A helical minibinder against an S4 domain-containing protein

The target was an RNA-binding S4 domain-containing protein from Bacteroidota, possibly a single domain of it.

Target sequence: MEVRADTYLWAIRMYKSRTLASEAIKGGKVKLEGDNFKPSHLVKVGEKYTLTISDIKKIIEVTALIEKRGNFELAQKHYTDHSPPQTKQEKLDSVFFNTNIKRPKGAGRPTKKDRRDIFGFNDPN

Starting design: SEEEEEALIYAAIKEFNRKWNAAMEELKRNGASDEEQDRVDEELYEELERAIEEVRRAFRRAQ

This is the structural model for those sequences.
Amino acid sequence: MEVRADTYLWAIRMYKSRTLASEAIKGGKVKLEGDNFKPSHLVKVGEKYTLTISDIKKIIEVTALIEKRGNFELAQKHYTDHSPPQTKQEKLDSVFFNTNIKRPKGAGRPTKKDRRDIFGFNDPN
Amino acid sequence: SEEEEEALIYAAIKEFNRKWNAAMEELKRNGASDEEQDRVDEELYEELERAIEEVRRAFRRAQ
Repeated sequence: MEVRADTYLWAIRMYKSRTLASEAIKGGKVKLEGDNFKPSHLVKVGEKYTLTISDIKKIIEVTALIEKRGNFELAQKHYTDHSPPQTKQEKLDSVFFNTNIKRPKGAGRPTKKDRRDIFGFNDPN
Repeated sequence: SEEEEEALIYAAIKEFNRKWNAAMEELKRNGASDEEQDRVDEELYEELERAIEEVRRAFRRAQ
């Protein structure tokens, strides 16, 4: 089996979509053994990835390949978590790192903070 | 407490796994396409997102 890194990271539920995974790799938020790499890189068992998600670092080691998204239990069978010790709040944030982009539905005019929160996640720069 | 919040978040994830397994077994039994399976995954994930947000909000108010 051959699987691209963007597909693998999506399949193990590190990212909500392959596009988000690809963008994170291109943006340097994911390192392979400390180096940048292409989203099309074919994953190998034993490779170690460092992910920076919402300023939280996760370090995973590939133990098996998967290309189709499964539930969280199945995902966890395909990598080992080597992440460093975290504060209690960082641990809670890393259990389910969901960057939900909230767009006010029928709300009044957005504030500067609301607009920054909405577009900051999607801003490539 | 933070330990109580963590336990509730893990419970929500465990319930997601249970629902996901049941839904995928039924979809595969019915010959559902990969596209339909992905759609159901997204729906269950959105439900999980809402559940975890409710937990996090409740504990922020308690502080």

The 63-residue binder lay against the target with two helices. Its aromatic and aliphatic side chains met the target's Phe72, Leu92, Val95 and Phe96 and the loop at Gly70 and Asn71, while its acidic residues paired with nearby lysines and arginines. All structures and effects described here came from computational prediction, and none was measured. Each design was compared with the parent sequence, meaning the best one up to that point.

1. The first design had serine in place of Trp20, whose ring rested on the target's Gly70 and Asn71. Predicted binding was greatly reduced, and no reliable binding arrangement emerged. Glycine leaves the backbone exposed for a flat ring to lie on, and serine was probably too small to cover it.

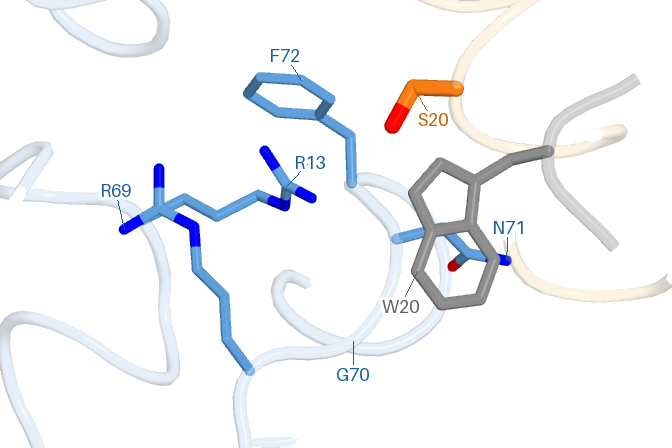
Serine in place of Trp20 near the target's Gly70 and Asn71, with the old side chain gray, the new one orange and target residues blue. Dashes in these pictures mark polar contacts in a single prediction; the text counts only contacts that most of the models share.

2. This design put alanine in place of both Phe16 and Asp41, and aspartate in place of Glu49. On the target, the phenylalanine had touched Arg13, Asn71 and Phe72, the aspartate had paired with Arg13 and Arg69, and the glutamate had reached Lys16, Phe96 and Asn98. The design came out far behind in the prediction, with no dependable placement. Lost packing and lost charge pairing could both have contributed.

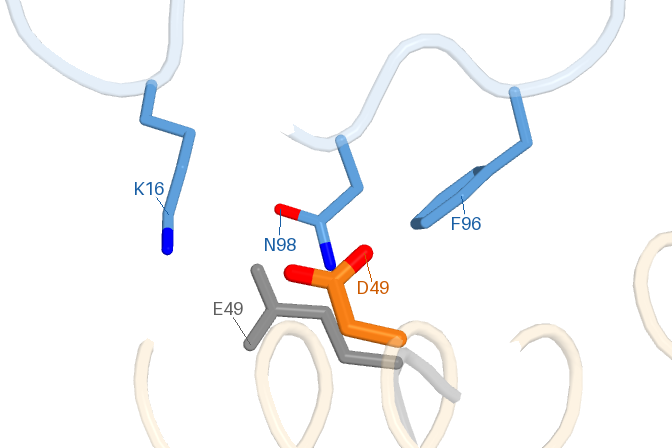
Aspartate in place of Glu49, overlaid on the parent pose near the target's Lys16, Phe96 and Asn98.

3. Tryptophan in place of Ile13 was combined with histidine in place of Trp20 and glutamate in place of Gln37. The original residues contacted, respectively, the target's Phe72, its Gly70 and Asn71, and its Lys68. Predicted affinity was much lower, and the complex was left undefined. Crowding at position 13 or the smaller ring at 20 may have been responsible, but the effects could not be separated.

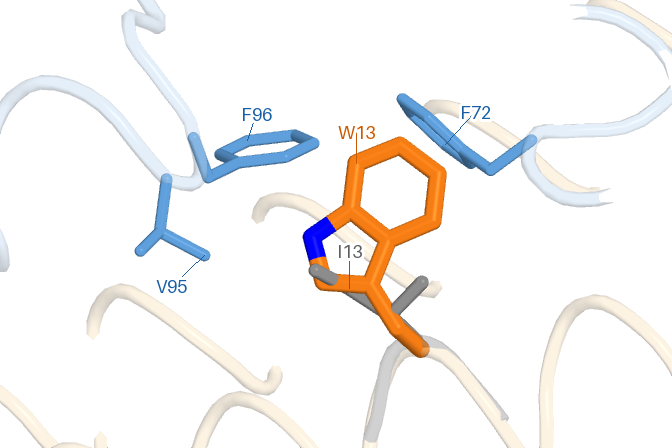
Tryptophan in place of Ile13, overlaid on the parent pose near the target's Phe72, Val95 and Phe96.

4. Arginine was tried in place of Tyr45, which lay against the target's Lys16, Phe72 and Phe96. The substitution was predicted to be very harmful, and the binder found no convincing position. It probably removed aromatic packing while bringing positive charge to an already basic surface.

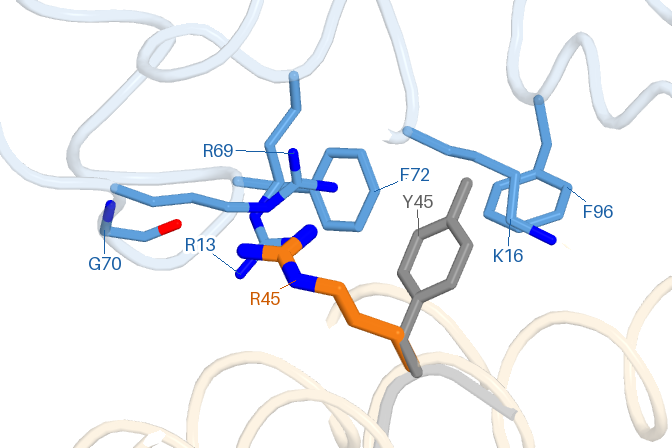
Arginine in place of Tyr45, overlaid on the parent pose near the target's Arg13, Lys16, Phe72 and Phe96.

5. Threonine in place of Trp20 set a short, branched side chain where the ring had covered the target's Gly70 and Asn71. Predicted binding fell sharply, leaving no trustworthy model of the complex. One methyl group more than serine was apparently no replacement for the broad indole face.

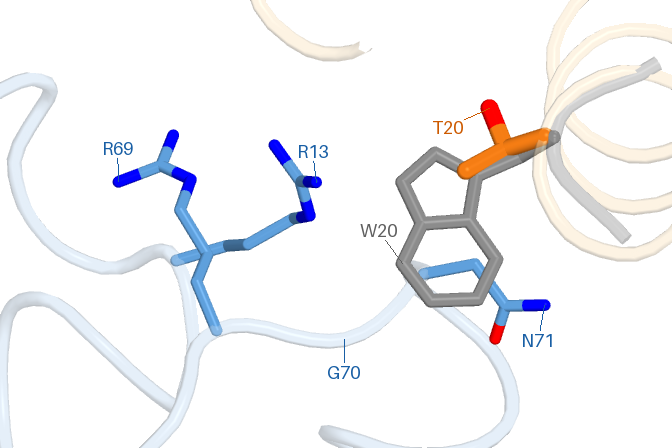
Threonine in place of Trp20, overlaid on the parent pose near the target's Gly70 and Asn71.

6. The next design had threonine in place of Glu49, which formed a salt bridge with the target's Lys16, leaned on its Phe96 and hydrogen-bonded to its Asn98. It came out behind in the prediction. The threonine touched the target's Ile101 instead, and the binder's Ile9 gained contact with target Phe96. These gains seemingly did not make up for losing a long, acidic side chain.

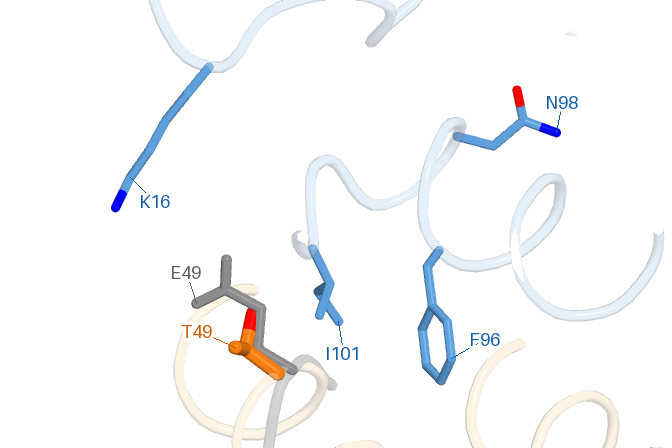
Threonine in place of Glu49, with the target's Lys16, Phe96, Asn98 and Ile101.

7. Three substitutions came together: histidine in place of Asn17, isoleucine in place of Glu49 and alanine in place of Ile52. The asparagine had touched the target's Asn71 and hydrogen-bonded to the backbone of its Phe72. The other two had met target Phe96, with the glutamate also engaging Lys16 and Asn98. Predicted affinity was far lower, and the binder's position was uncertain. Lost polar contacts offered one explanation, though no single substitution could be blamed.

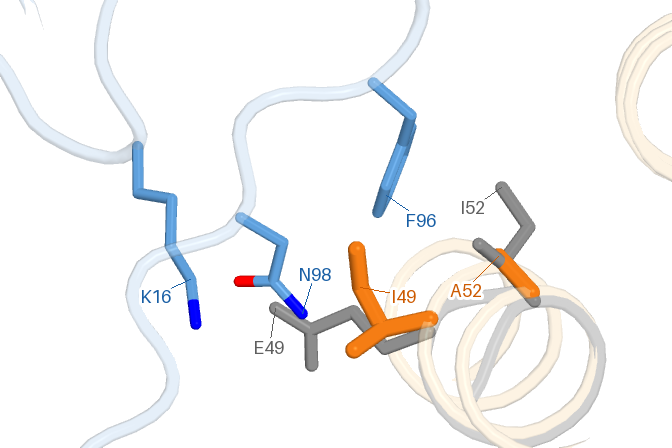
Isoleucine in place of Glu49 and alanine in place of Ile52, overlaid on the parent pose near the target's Lys16, Phe96 and Asn98.

8. Serine in place of Glu49 shortened the side chain that had reached the target's Lys16, Phe96 and Asn98. Predicted binding was reduced. The serine made no consistent contact and the binder shifted, suggesting again that this position benefited from length, charge or both.

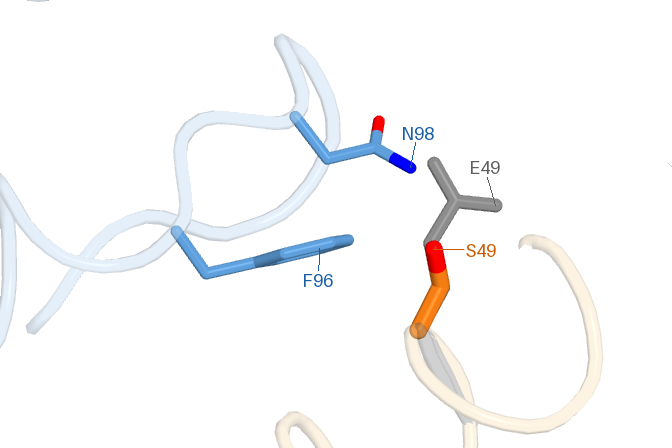
Serine in place of Glu49 near the target's Phe96 and Asn98, with the parent binder overlaid on the new pose.

9. Leucine was placed where Asn17 had rested on the target's Asn71 and bonded to the backbone of its Phe72. This was predicted to be severely harmful, and no credible complex formed in the model. Leucine is close to asparagine in size but its side chain cannot hydrogen-bond, so it probably left a target backbone group without a partner.

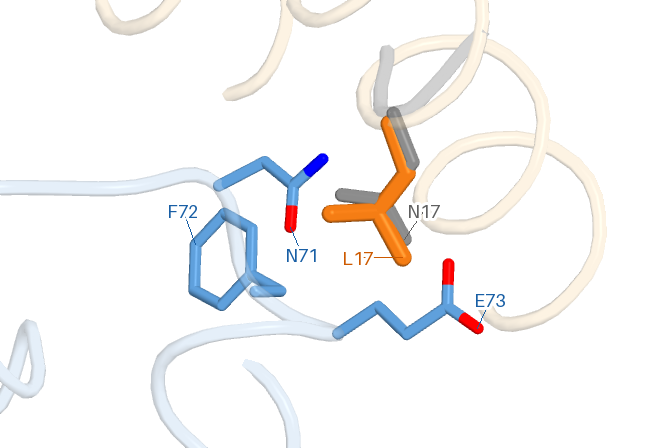
Leucine in place of Asn17, overlaid on the parent pose near the target's Asn71, Phe72 and Glu73.

10. This design carried glutamine in place of Glu6, histidine in place of Ile9 and alanine in place of Asp41. On the target, the glutamate had contacted Lys91 and Leu92, the isoleucine Val95, and the aspartate Arg13 and Arg69. The design finished far behind in the prediction, without a well-defined placement. Removing two acids and making a hydrophobic contact more polar may each have played a part.

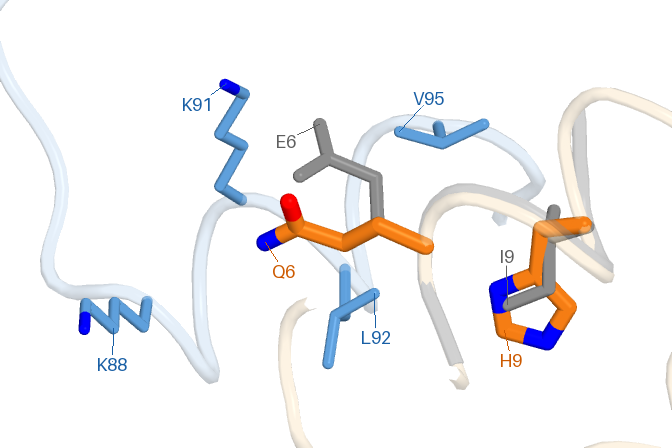
Glutamine in place of Glu6 and histidine in place of Ile9, overlaid on the parent pose near the target's Lys88, Lys91, Leu92 and Val95.

11. Histidine in place of Asp41 changed only the residue that bridged the target's Arg13 and Arg69. Predicted affinity dropped steeply, and the docking became unreliable. A bulkier, largely neutral ring presumably could not satisfy two arginines as a carboxylate did. Loss of this acid may also have hurt designs 2 and 10.

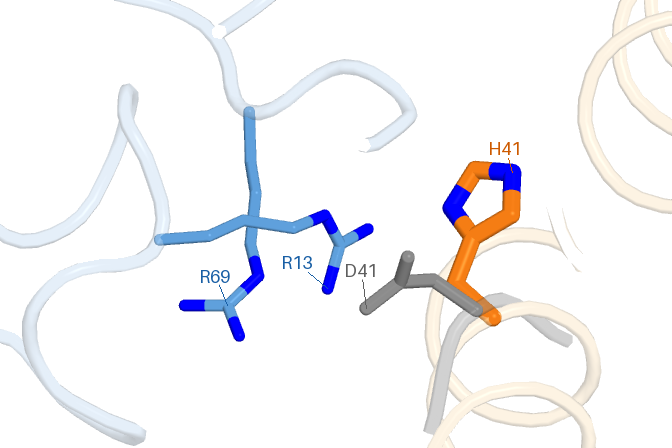
Histidine in place of Asp41, overlaid on the parent pose near the target's Arg13 and Arg69.

12. Glutamine in place of Trp20 offered a flexible amide where the ring had met the target's Gly70 and Asn71. Predicted binding was much reduced, with no clear binding arrangement. As this longer residue fared like serine and threonine, the loop appeared to favor a large aromatic surface.

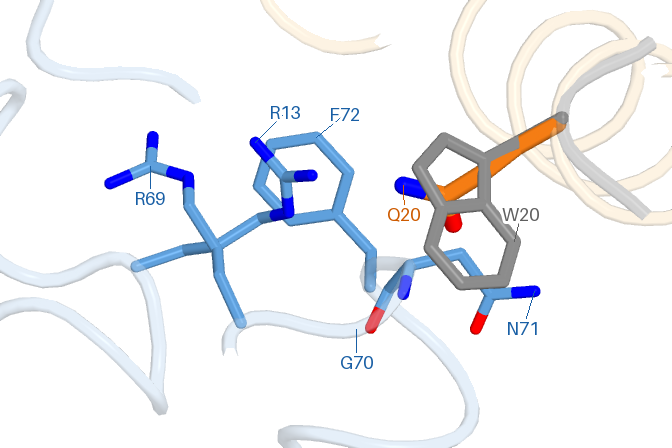
Glutamine in place of Trp20, overlaid on the parent pose near the target's Gly70, Asn71 and Phe72.

13. Asparagine was tried in place of Ile13, which sat against the target's Phe72. The design came out far behind in the prediction and could not be placed with confidence. A polar amide was probably a poor partner for the phenyl ring, and costly to shield from water.

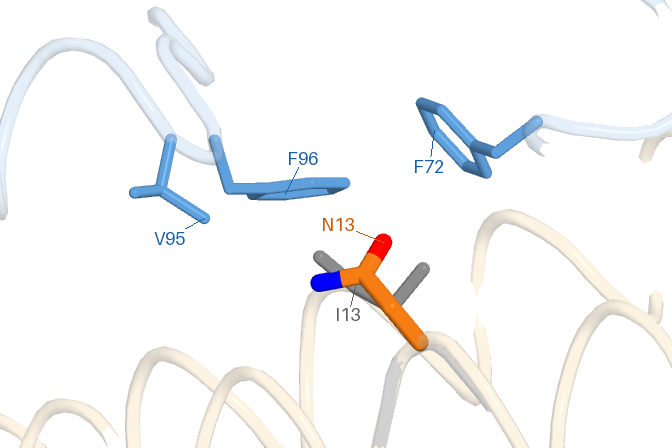
Asparagine in place of Ile13, overlaid on the parent pose near the target's Phe72, Val95 and Phe96.

14. Alanine in place of Ile52, this time alone, trimmed a side chain that lay on the target's Phe96. Predicted binding was improved, and the design became the parent sequence. The alanine kept that contact and added the target's Ile101. The binder's Glu15 and Lys19 gained contact with target Phe121, while its Glu49 left target Phe96. The smaller residue may have let the target's loop settle closer, and the setback in design 7 probably arose from the other substitutions.

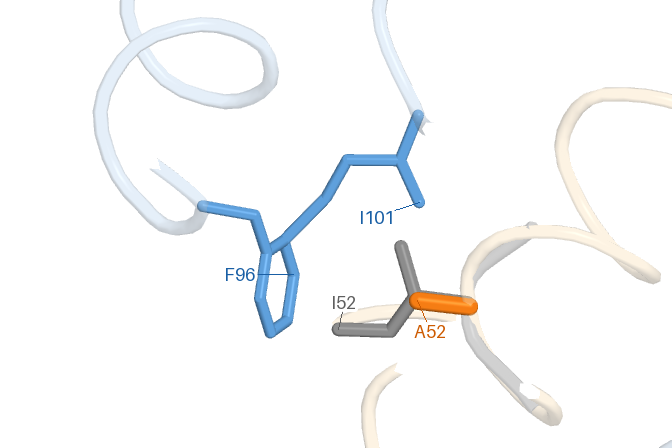
Alanine in place of Ile52 near the target's Phe96 and Ile101, with the previous binder overlaid on the new pose.

15. On this parent, glutamine in place of Glu49 neutralized the partner of the target's Lys16. Predicted affinity was lower. The glutamine held no lasting contact and the binder moved, so that its Glu3, Glu6 and Glu15 lost the target's Lys88, Leu92 and Phe121, respectively. Because glutamine nearly matches glutamate in shape, the charge seemed to be what mattered.

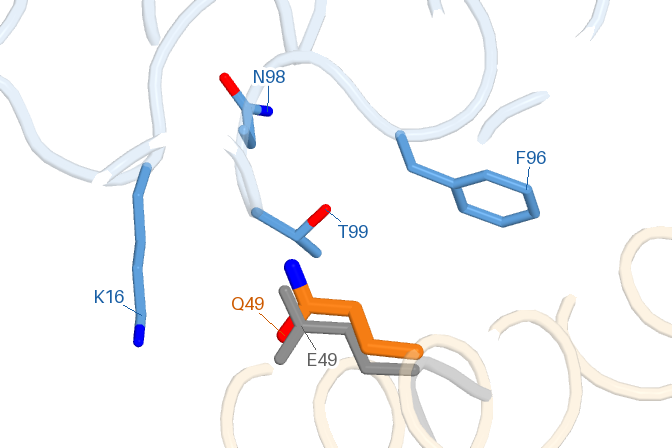
Glutamine in place of Glu49, with the target's Lys16, Phe96, Asn98 and Thr99.

16. This design had aspartate in place of Glu3, tyrosine in place of Glu6 and alanine in place of Glu53. On the target, the first glutamate had paired with Lys88, the second had rested on Lys88 and Leu92, and the third had only grazed Asn100 and Ile101. The design came out ahead in the prediction and became the parent sequence.

The aspartate and tyrosine kept their predecessors' partners, and the alanine just brushed target Ile101. The binder's Asn17 gained a backbone hydrogen bond with target Asn71, and its Tyr45 bonded to the backbone of target Phe97. Its Lys28 moved away from the like-charged target Lys68, although its Gln37 lost a bond to that lysine and its Lys19 left target Phe121. The tyrosine may have covered the leucine and the lysine's aliphatic stem better, but the credit belonged to the three substitutions together.

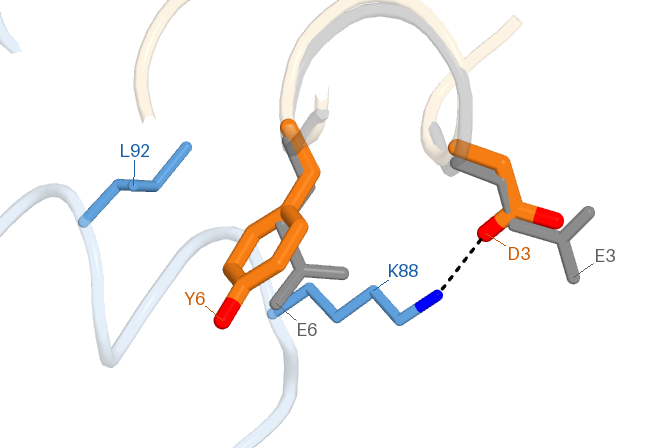
Tyrosine in place of Glu6 and aspartate in place of Glu3, with the target's Lys88 and Leu92.

17. Methionine in place of Tyr45 was combined with aspartate in place of Glu46 and glutamine in place of Glu49. The tyrosine now contacted the target's Phe72, Phe96 and Phe97, Glu46 had no regular partner, and Glu49 lay on target Ile101. The combination was predicted to be very harmful.

The methionine touched the target's Phe72 and Thr99, the aspartate grazed its Lys16, and the glutamine kept Ile101 while bonding to the backbone of Thr99. The binder shifted and gained a few contacts elsewhere, but its Tyr6 lost target Lys88, and its Asp38 lost target Trp10 and Arg18. Removing the tyrosine's ring and hydroxyl plausibly added to the penalty already seen for glutamine at 49.

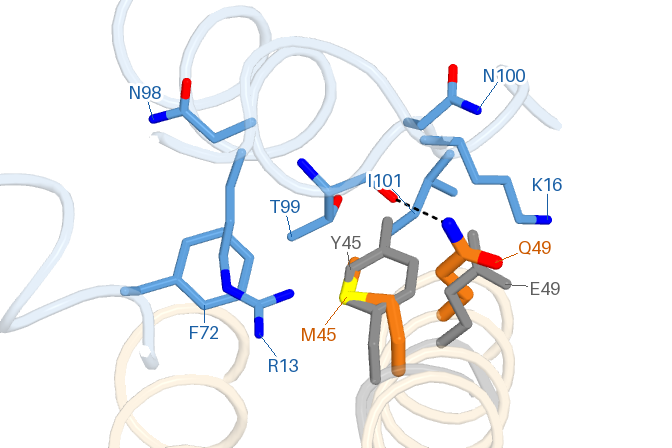
Methionine in place of Tyr45 and glutamine in place of Glu49, with target residues including Lys16, Phe72, Thr99 and Ile101.

18. This design had threonine in place of Trp20, glutamate in place of Asp34 and methionine in place of Tyr45. On the target, the old residues had engaged the Gly70–Asn71 loop, Lys68, and the cluster of Phe72, Phe96 and Phe97, respectively. Predicted binding was greatly reduced, and no dependable complex was obtained. Threonine at 20 had been damaging alone and might have sufficed here, so little could be learned about the other two.

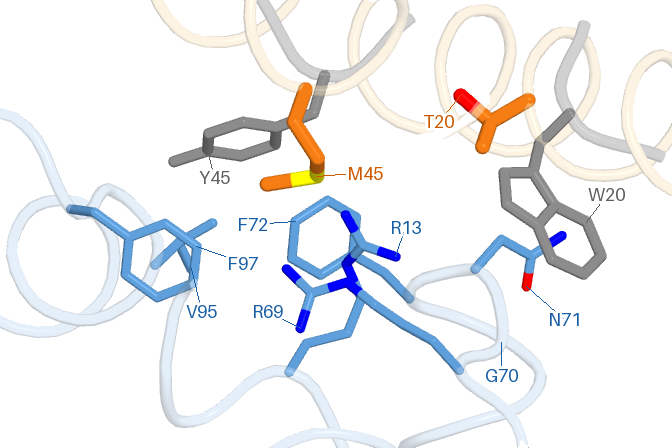
Methionine in place of Tyr45 and threonine in place of Trp20, overlaid on the parent pose near the target's Gly70, Asn71, Phe72 and Phe97.

Design 16 was the best overall, differing from the start by Asp3, Tyr6, Ala52 and Ala53. It came out far ahead of the starting design in the prediction, with a confidently modelled interface.

Final sequence: SEDEEYALIYAAIKEFNRKWNAAMEELKRNGASDEEQDRVDEELYEELERAAAEVRRAFRRAQ

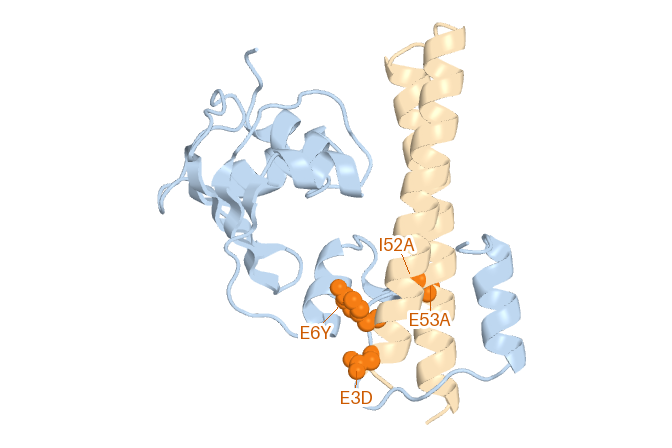
The final complex, with the target pale blue, the binder pale orange and the side chains that differ from the start as orange spheres.

The predictions favored a hydrophobic center on the binder, with tryptophan at 20 over the target's Gly70 and Asn71, isoleucine at 13 against its Phe72, and tyrosine at 45 among its phenylalanines. The binder's Phe16 and Leu48 also belonged to this center, though neither was varied alone. Among polar contacts, they favored asparagine at 17 to bond with the target backbone and aspartate at 41 between the target's Arg13 and Arg69. Glutamate was preferred at 49, although its salt bridge was absent from the final model. Alanine suited position 52 beside target Phe96, while Asp3, Tyr6 and Ala53 were supported only as a set. The substitutions to avoid, by these predictions, were smaller polar residues at 20, a polar one at 13, a nonpolar one at 17, positive charge at 45, and loss of the acid at 41 or 49.